The target is a carbonic anhydrase from Nitrososphaerota.

Target sequence: MFGTAISCMDGRIQEPIRRYITERFGLEHVDVITQPGIDGVLAGETTGGKSRIELIKCMLSISVNAHGSSTIVISGHYDCAGHPVSDEQHIHDIKKAVSRVKSWDGMSAIQVIGVWINKDWKVEVVA

Starting nanobody, numbered sequentially along the chain: DVQLVESGGGLVNPGGSLRLSCAASGRTLFMFITGWFRQAPGKEREFVVAILFNKVFKDAVSLEGRFTISRDNAKNTVYLQINSLRPEDTAVYYCASTNGIVNSKGIRSEDMTYWGQGTLVTVSS

Computed backbone of the complex, before any changes:
């Protein structure tokens, strides 16, 4: 059983996110989709973001279509170099990212969750 | 963006075979679900078979084993081999492609982003 992590490439958050997905949902494997500041990208807060969003969509489609992933976790995190905004702006962007991904065709049977990884590197559900 | 051109349709006798080709331009199909739909006269367009990497997506029609999909990445081309042709296989065959999410219970026309013009296959009765 596969889940999907859509997260920043930051090395500090990879294990916290993987552990959250595998333990919370009882999943064996996690596909990993990364870009710097990915919450901002999916929220539409990035210059030139259309091609980056299209790539994320393509990669998510592979995870869902080829691996049968039905649990998607989108994260933003504290101290993000790729999206250097306030914690509050990150949480706002994570919610927008979840709404965008949920709006894509074919997502109605797929669970999409937004999480914030705080200054203690703990996962907080925010959408 | 992506242009799809089918070829290989024609008139064949029952029991014969055809190989349809779908040549793509504009972008590589490497990361795309690409496959075939067909529409018989007076019928709804129906999914036949599609491929993504080494995964084949089949419908009831393709599960009979008469339809084989393959891909040549170097030519950016997807093929449909149809064997043991029957009159009920008479239809316009469409190539279609998407990099989006498809329906898990069966690929539908509305899941596809790009469409070819279609190629007519006629099986004499």
């Amino acid at each position: 059983m596969f889940g999907t992590a859509i997260s920043c490439m930051d090395g500090r958050i990879q294990e916290p996110i993987r552990r959250y997905i595998t333990e919370r949902f009882g999943l064996e494997h996690v596909d990993v989709i990364t870009q710097p500041g990915i919450d901002g990208v999916l929220a539409g807060e990035t210059t030139g973001g259309k091609s980056r969003i299209e790539l994320i969509k393509c990669m998510l489609s592979i995870s869902v279509n080829a691996h049968g992933s039905s649990t998607i976790v989108i994260s933003g995190h504290y101290d993000c170099a790729g999206h250097p905004v306030s914690d509050e702006q990150h949480i706002h962007d994570i919610k927008k990212a979840v709404s965008r991904v949920k709006s894509w065709d074919g997502m109605s049977a797929i669970q999409v969750i937004g999480v914030w990884i705080n200054k203690d590197w703990k996962v907080e559900v925010v959408a | 963006d992506v242009q799809l051109v089918e070829s290989g349709g024609g008139l064949v006798n029952p029991g014969g075979s055809l190989r349809l080709s779908c040549a793509a331009s504009g972008r590589t199909l490497f990361m795309f679900i690409t496959g075939w739909f067909r529409q018989a006269p007076g019928k709804e367009r129906e999914f036949v078979v599609a491929i993504l990497f080494n995964k084949v997506f089949k419908d009831a029609v393709s599960l009979e084993g008469r339809f084989t999909i393959s891909r040549d990445n170097a030519k950016n081309t997807v093929y449909l081999q149809i064997n043991s042709l029957r009159p009920e296989d008479t239809a316009v065959y469409y190539c279609a492609s998407t990099n989006g999410i498809v329906n898990s219970k069966g690929i539908r026309s509305e899941d596809m982003t790009y469409w070819g013009q279609g190629t007519l296959v006629t099986v004499s009765s």

Every structure and every effect on binding described here is a computational prediction, not a measurement.

## Step 1: N99W

What happens when the binder's CDR3 takes the change N99W? It is predicted to diminish binding. N99 rests against target C58 and makes a backbone hydrogen bond to target S61, whereas the tryptophan variant cannot be placed reliably on the target. The site may be suited to asparagine's compact amide. The starting design remains the reference, meaning the best design so far, on which each step builds.

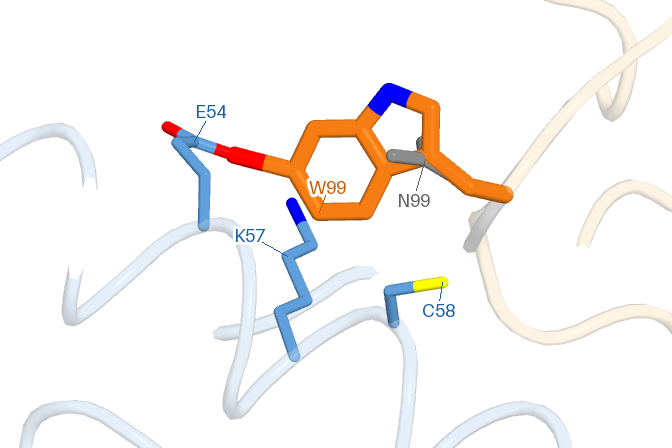
N99W is shown near target E54, K57 and C58, with the old side chain gray, the new one orange and target residues blue. In every panel, a dashed line is a polar contact in that particular model; some don't hold up in repeat predictions, and the text doesn't count them.

## Step 2: K55E and V102R

How does the binder fare with K55E in CDR2 and V102R in CDR3? The pair is predicted to be strongly deleterious and is dropped. In the reference, binder K55 hydrogen-bonds to the backbone of target N65, and the backbone of V102 bonds to the same residue. The variant has no dependable bound structure. Altering charges around N65 may disturb both bonds, but neither change can be blamed alone.

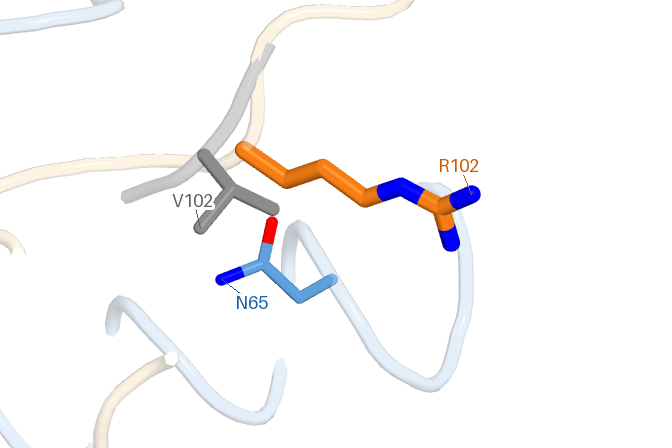
V102R is shown beside target N65.

## Step 3: I101Y

What does an aromatic ring do at the binder's position 101? I101Y is predicted to be harmful, so isoleucine stays. This CDR3 residue nestles between S61 and V64 of a target helix and G106 and M107 of a target loop. With tyrosine, the binding mode becomes uncertain, perhaps because a broad, rigid ring fits that space poorly.

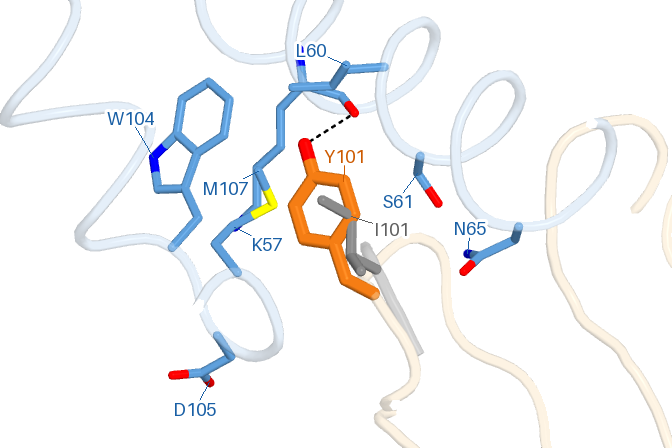
I101Y is shown with target residues including L60, S61, N65 and M107.

## Step 4: I101A

And a small side chain at the same position, I101A? Binding is predicted to diminish sharply, and the reference stands. No convincing complex emerges. Alanine's methyl group probably cannot reach target V64 and M107 as isoleucine does, which would leave much less hydrophobic surface buried.

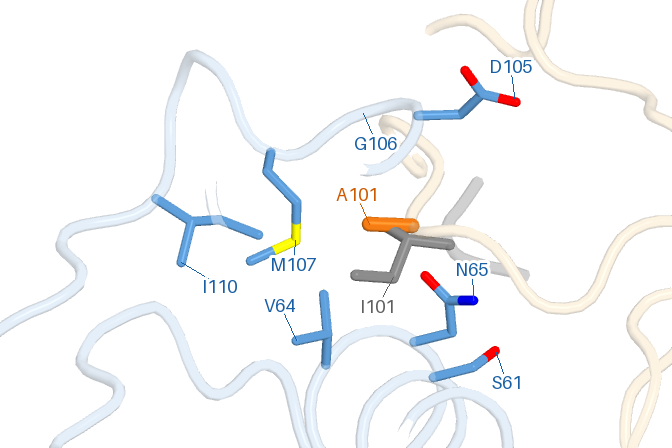
I101A is shown among target S61, V64, G106, M107 and their neighbors.

## Step 5: I101K

How does a positive charge, I101K, compare with isoleucine? It is predicted to be deleterious and is set aside. The contacts with the target's helix and loop give way to an uncertain placement. Lysine has a long hydrocarbon stem, but its charged tip is likely costly to bury beside target V64 and M107.

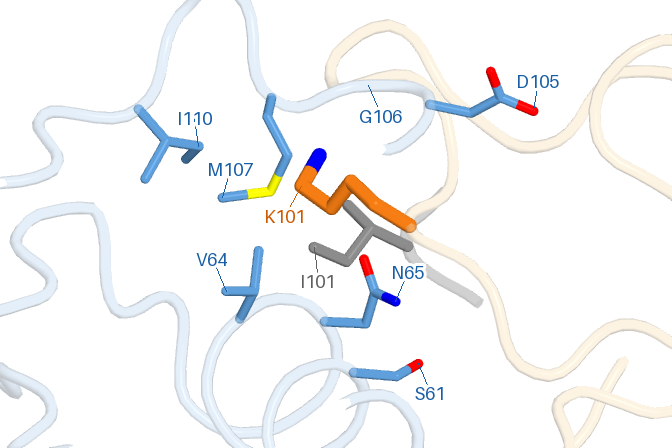
I101K is shown with target residues including V64, D105 and M107.

## Step 6: N99T and I101R

What comes of combining N99T with I101R? Together they are predicted to be harmful, and neither is kept. The original residues touch target C58, S61, V64 and the nearby loop, but the variant's contacts cannot be assigned with confidence. Arginine may share lysine's difficulty, and threonine lacks asparagine's amide, though this step cannot separate their effects.

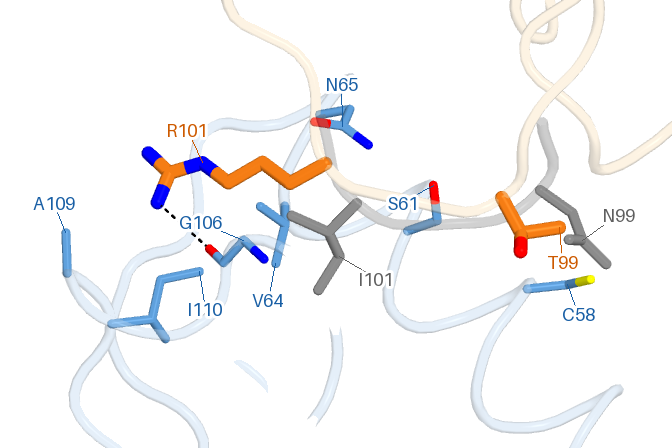
N99T and I101R are shown near target C58, S61, V64 and G106.

## Step 7: F32Y and G100S

What do two added hydroxyl groups do, from F32Y in CDR1 and G100S in CDR3? The pair is predicted to boost binding and becomes the reference. F32 has no lasting contact with the target, while Y32 hydrogen-bonds to target E54 and lies against C58. S100 keeps glycine's backbone bond to target N65.

Elsewhere, binder M31, L52 and N99 gain contacts with target M59, N65 and K57, respectively, and N99 loses its backbone bond to target S61. A tyrosine hydroxyl meeting a glutamate carboxylate is a plausible source of the gain, but serine could also steady the loop, and neither change is tested alone.

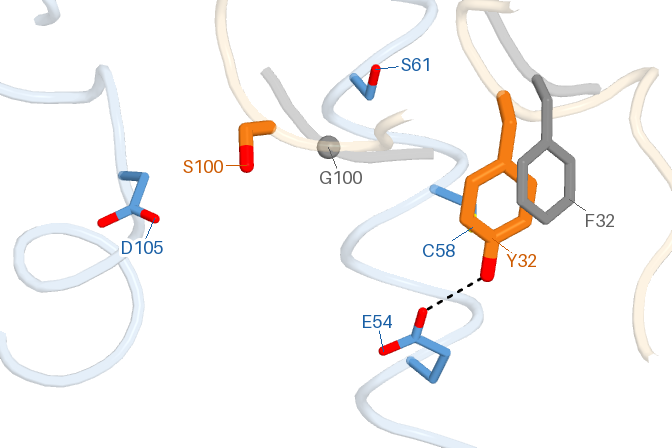
F32Y and G100S are shown with target E54, C58, S61 and D105.

## Step 8: I101R

How does I101R behave by itself in this new reference? It is predicted to be very harmful and is discarded. Here I101 sits against target V64, G106 and M107 and shares a backbone-to-backbone hydrogen bond with D105. Arginine leaves no trustworthy binding mode, even with that acidic residue nearby. Taken with tyrosine, alanine and lysine, this suggests a site that favors a medium-sized aliphatic side chain.

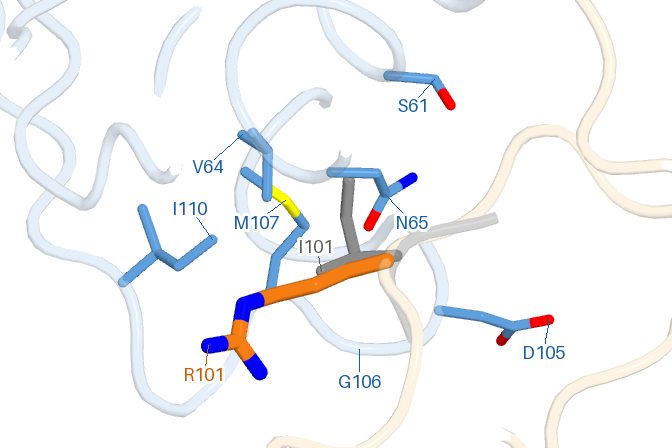
I101R is shown among target V64, D105, G106, M107 and their neighbors.

## Step 9: V102W

What follows from enlarging the next binder residue with V102W? The change is predicted to diminish binding, so valine stays. Its backbone hydrogen bond to target N65 disappears, and tryptophan only grazes target N65, D105 and G106. Binder S100 also loses its bond to N65, M31 loses target M59, and I101 trades target G106 for L60. The large ring seems to shift CDR3 without finding a close fit of its own.

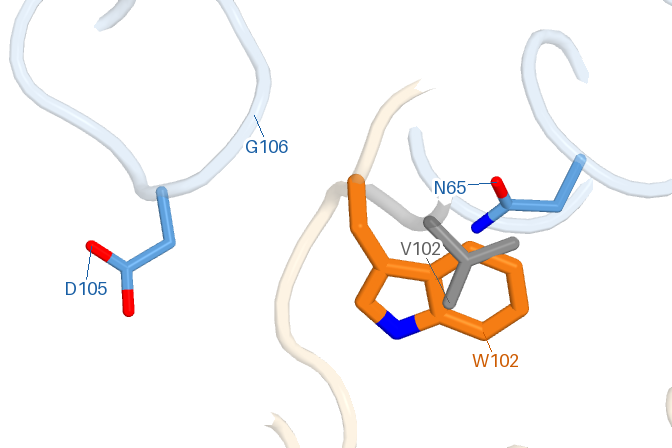
V102W is shown near target N65, D105 and G106.

## Step 10: V102N

What about a polar residue nearer valine's size, V102N? This is predicted to be deleterious and is not carried forward. N102 keeps the backbone bond to target N65, and I101 gains a contact with target L60 and a backbone bond with G106. However, binder I33 and S100 both lose their hold on N65, which may outweigh those gains.

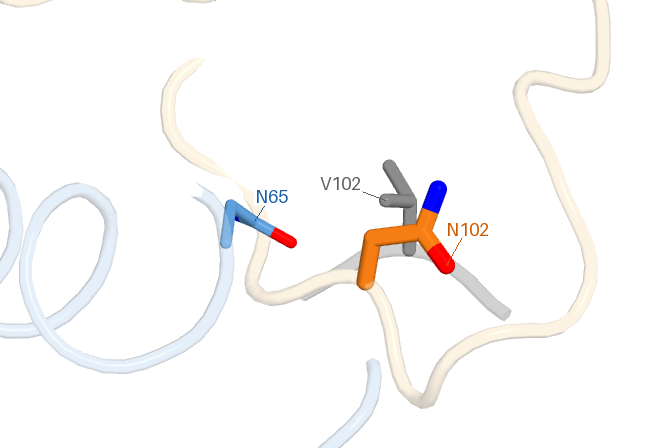
V102N is shown next to target N65.

## Step 11: N99Y

How does the binder respond to N99Y? A large drop in binding is predicted, and the reference is unchanged. In it, N99 hydrogen-bonds to target E54 and lies along target K57 and C58. The tyrosine variant finds no clear seat on the target. Tyrosine can donate a hydrogen bond too, but probably not with the reach and geometry of asparagine.

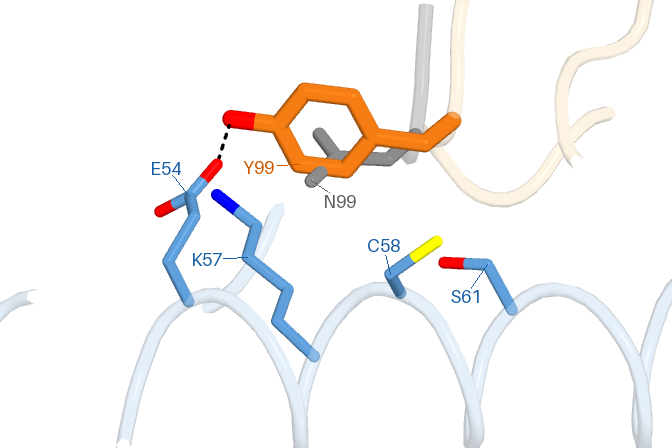
N99Y is shown with target E54, K57, C58 and S61.

## Step 12: N99V

What if that position is small and nonpolar, as in N99V? The change is predicted to be highly deleterious, so asparagine remains. Again the complex cannot be modelled reliably. Valine's side chain cannot hydrogen-bond to target E54, and it branches close to the backbone. Since large and small replacements both fare poorly, asparagine's particular shape and polarity appear to matter more than size alone.

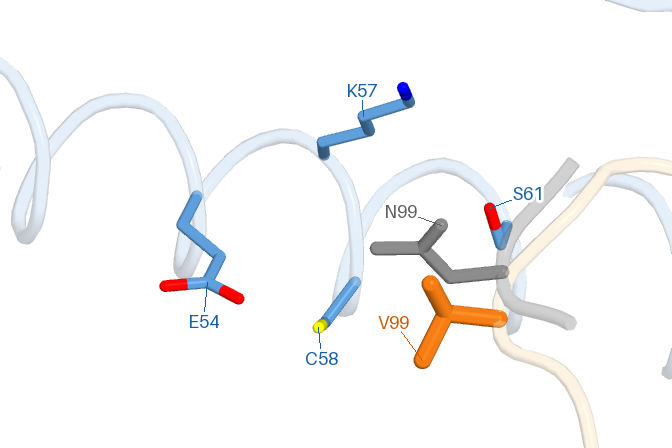
N99V is shown beside target E54, K57, C58 and S61.

## Step 13: V102I

What does one extra carbon do in V102I? It is predicted to diminish binding greatly, and the reference keeps valine. Isoleucine retains the backbone bond to target N65 and adds close contact with that residue, while binder N99 regains its backbone bond to target S61. These contacts do not explain the result.

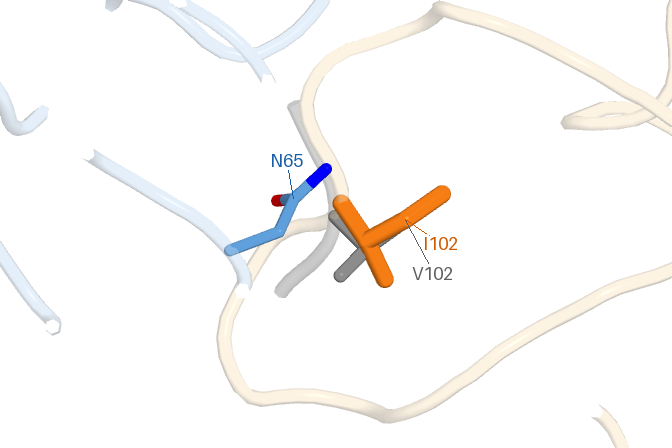
V102I is shown with target N65.

## Step 14: L52W

How does L52W play out in the binder's CDR2? It is predicted to be severely harmful and is dropped. L52 fits against I62 and N65 on the target helix, whereas the tryptophan variant has no well-defined bound position. The space leucine occupies may be too tight for a rigid double ring.

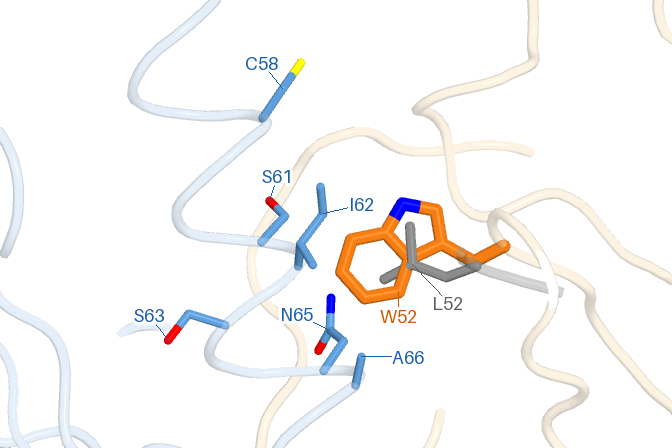
L52W is shown near target S61, I62, N65, A66 and their neighbors.

## Step 15: L52F and F57W

What is the effect of pairing the CDR2 changes L52F and F57W? They are predicted to be strongly deleterious, and both are left behind. Binder L52 and F57 each touch target N65, with L52 also reaching I62, but the variant yields no credible complex. Crowding around N65 would be consistent with L52W, although either change could be responsible here.

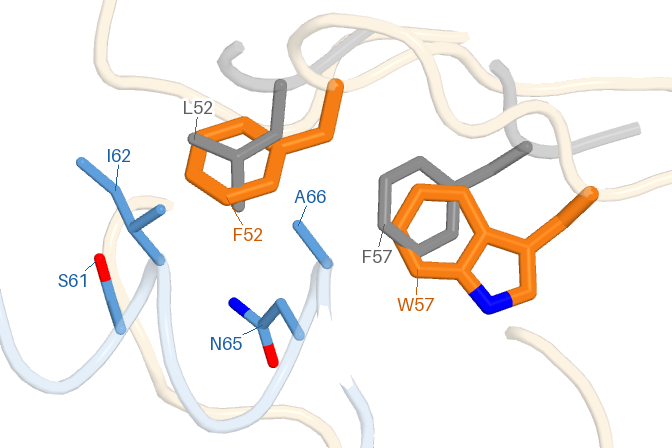
L52F and F57W are shown with target S61, I62, N65 and A66.

## Step 16: T28F

What happens with T28F in the binder's CDR1? It is predicted to be beneficial and joins F32Y and G100S in the reference. Neither threonine nor phenylalanine makes a persistent contact with the target, and the only other difference is that binder M31 loses touch with target M59. The contacts offer no reason for the gain.

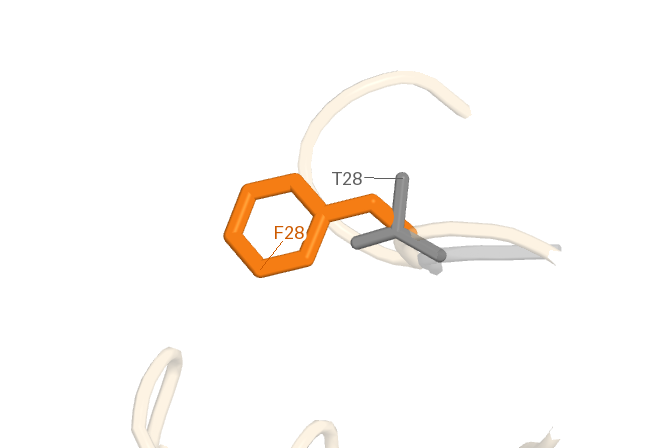
T28F is shown with no target residue close enough to draw.

## Step 17: V56I

Does V56I in the binder's CDR2 make a difference? It is predicted to be neutral, so the reference keeps valine. Neither residue engages the target consistently, which may be why a modest difference in size has so little effect.

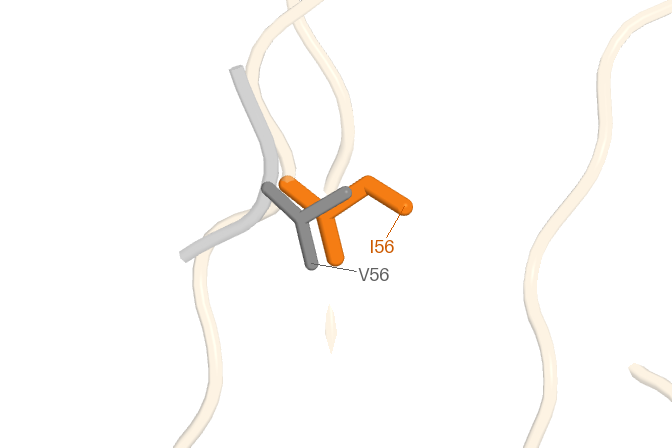
V56I is shown alone, as no target residue is near enough to draw.

## Step 18: F53Y

What does a hydroxyl group do on another CDR2 residue, in F53Y? The change is predicted to be helpful and enters the reference. Both rings lie against target I62, so the hydrophobic contact is preserved. No new hydrogen bond appears, and the contacts leave the improvement unexplained.

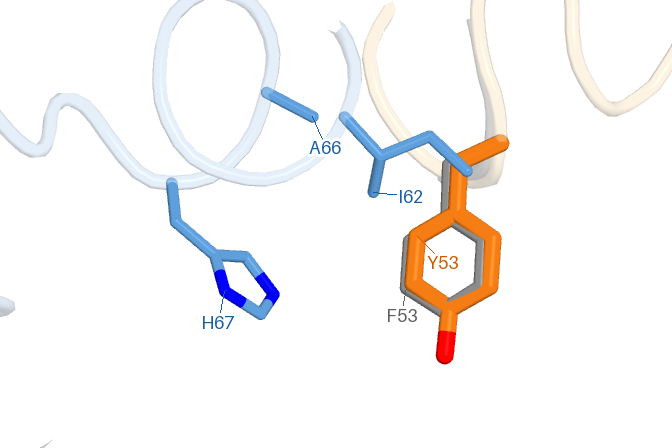
F53Y is shown near target I62, A66 and H67.

## The resulting design

Which design comes out best overall? It carries T28F, F32Y, F53Y and G100S. It is predicted to bind far better than the starting nanobody, and its interface is modelled with confidence.

Final sequence: DVQLVESGGGLVNPGGSLRLSCAASGRFLFMYITGWFRQAPGKEREFVVAILYNKVFKDAVSLEGRFTISRDNAKNTVYLQINSLRPEDTAVYYCASTNSIVNSKGIRSEDMTYWGQGTLVTVSS

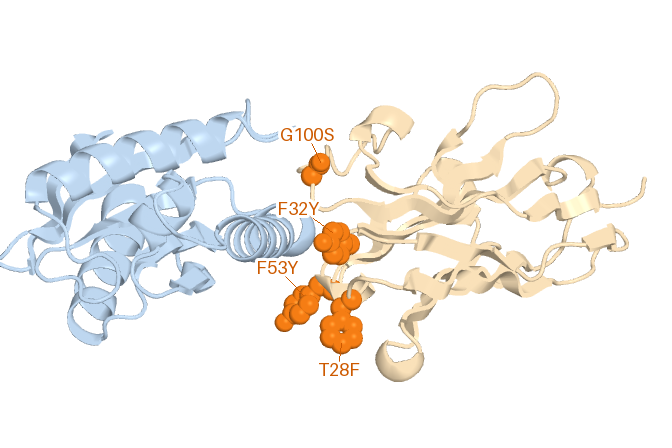
The whole final complex is shown with the target pale blue, the binder pale orange and the side chains that differ from the start as orange spheres.

## What the target favors

What, then, does this target want from a binder? The predictions favor one that covers the helical stretch from target E54 to A66 and reaches the loop at D105 to M107. At one end, binder Y32 and N99 supply uncharged hydrogen-bonding groups for target E54 and lie against C58, while hydrophobic M31 covers target L55 and C58. Further along, the binder's leucine at 52 and aromatic ring at 53 meet target I62.

Target N65 is the hub. Binder I33, L52 and F57 surround it with nonpolar side chains, K55 bonds to its backbone, and S100 and V102 bond to it through their own backbones. Beside it, binder I101 provides a medium-sized aliphatic side chain between target V64 and the loop. Phenylalanine at binder position 28 is also favored, without an evident contact to explain why.

The predictions argue against replacing binder N99, I101 or V102, even conservatively in the case of V102, and against tryptophan at 52. They also disfavor the pairs K55E with V102R and L52F with F57W. The predicted gains at the interface come from adding small hydroxyl groups while those closely fitted side chains stay in place.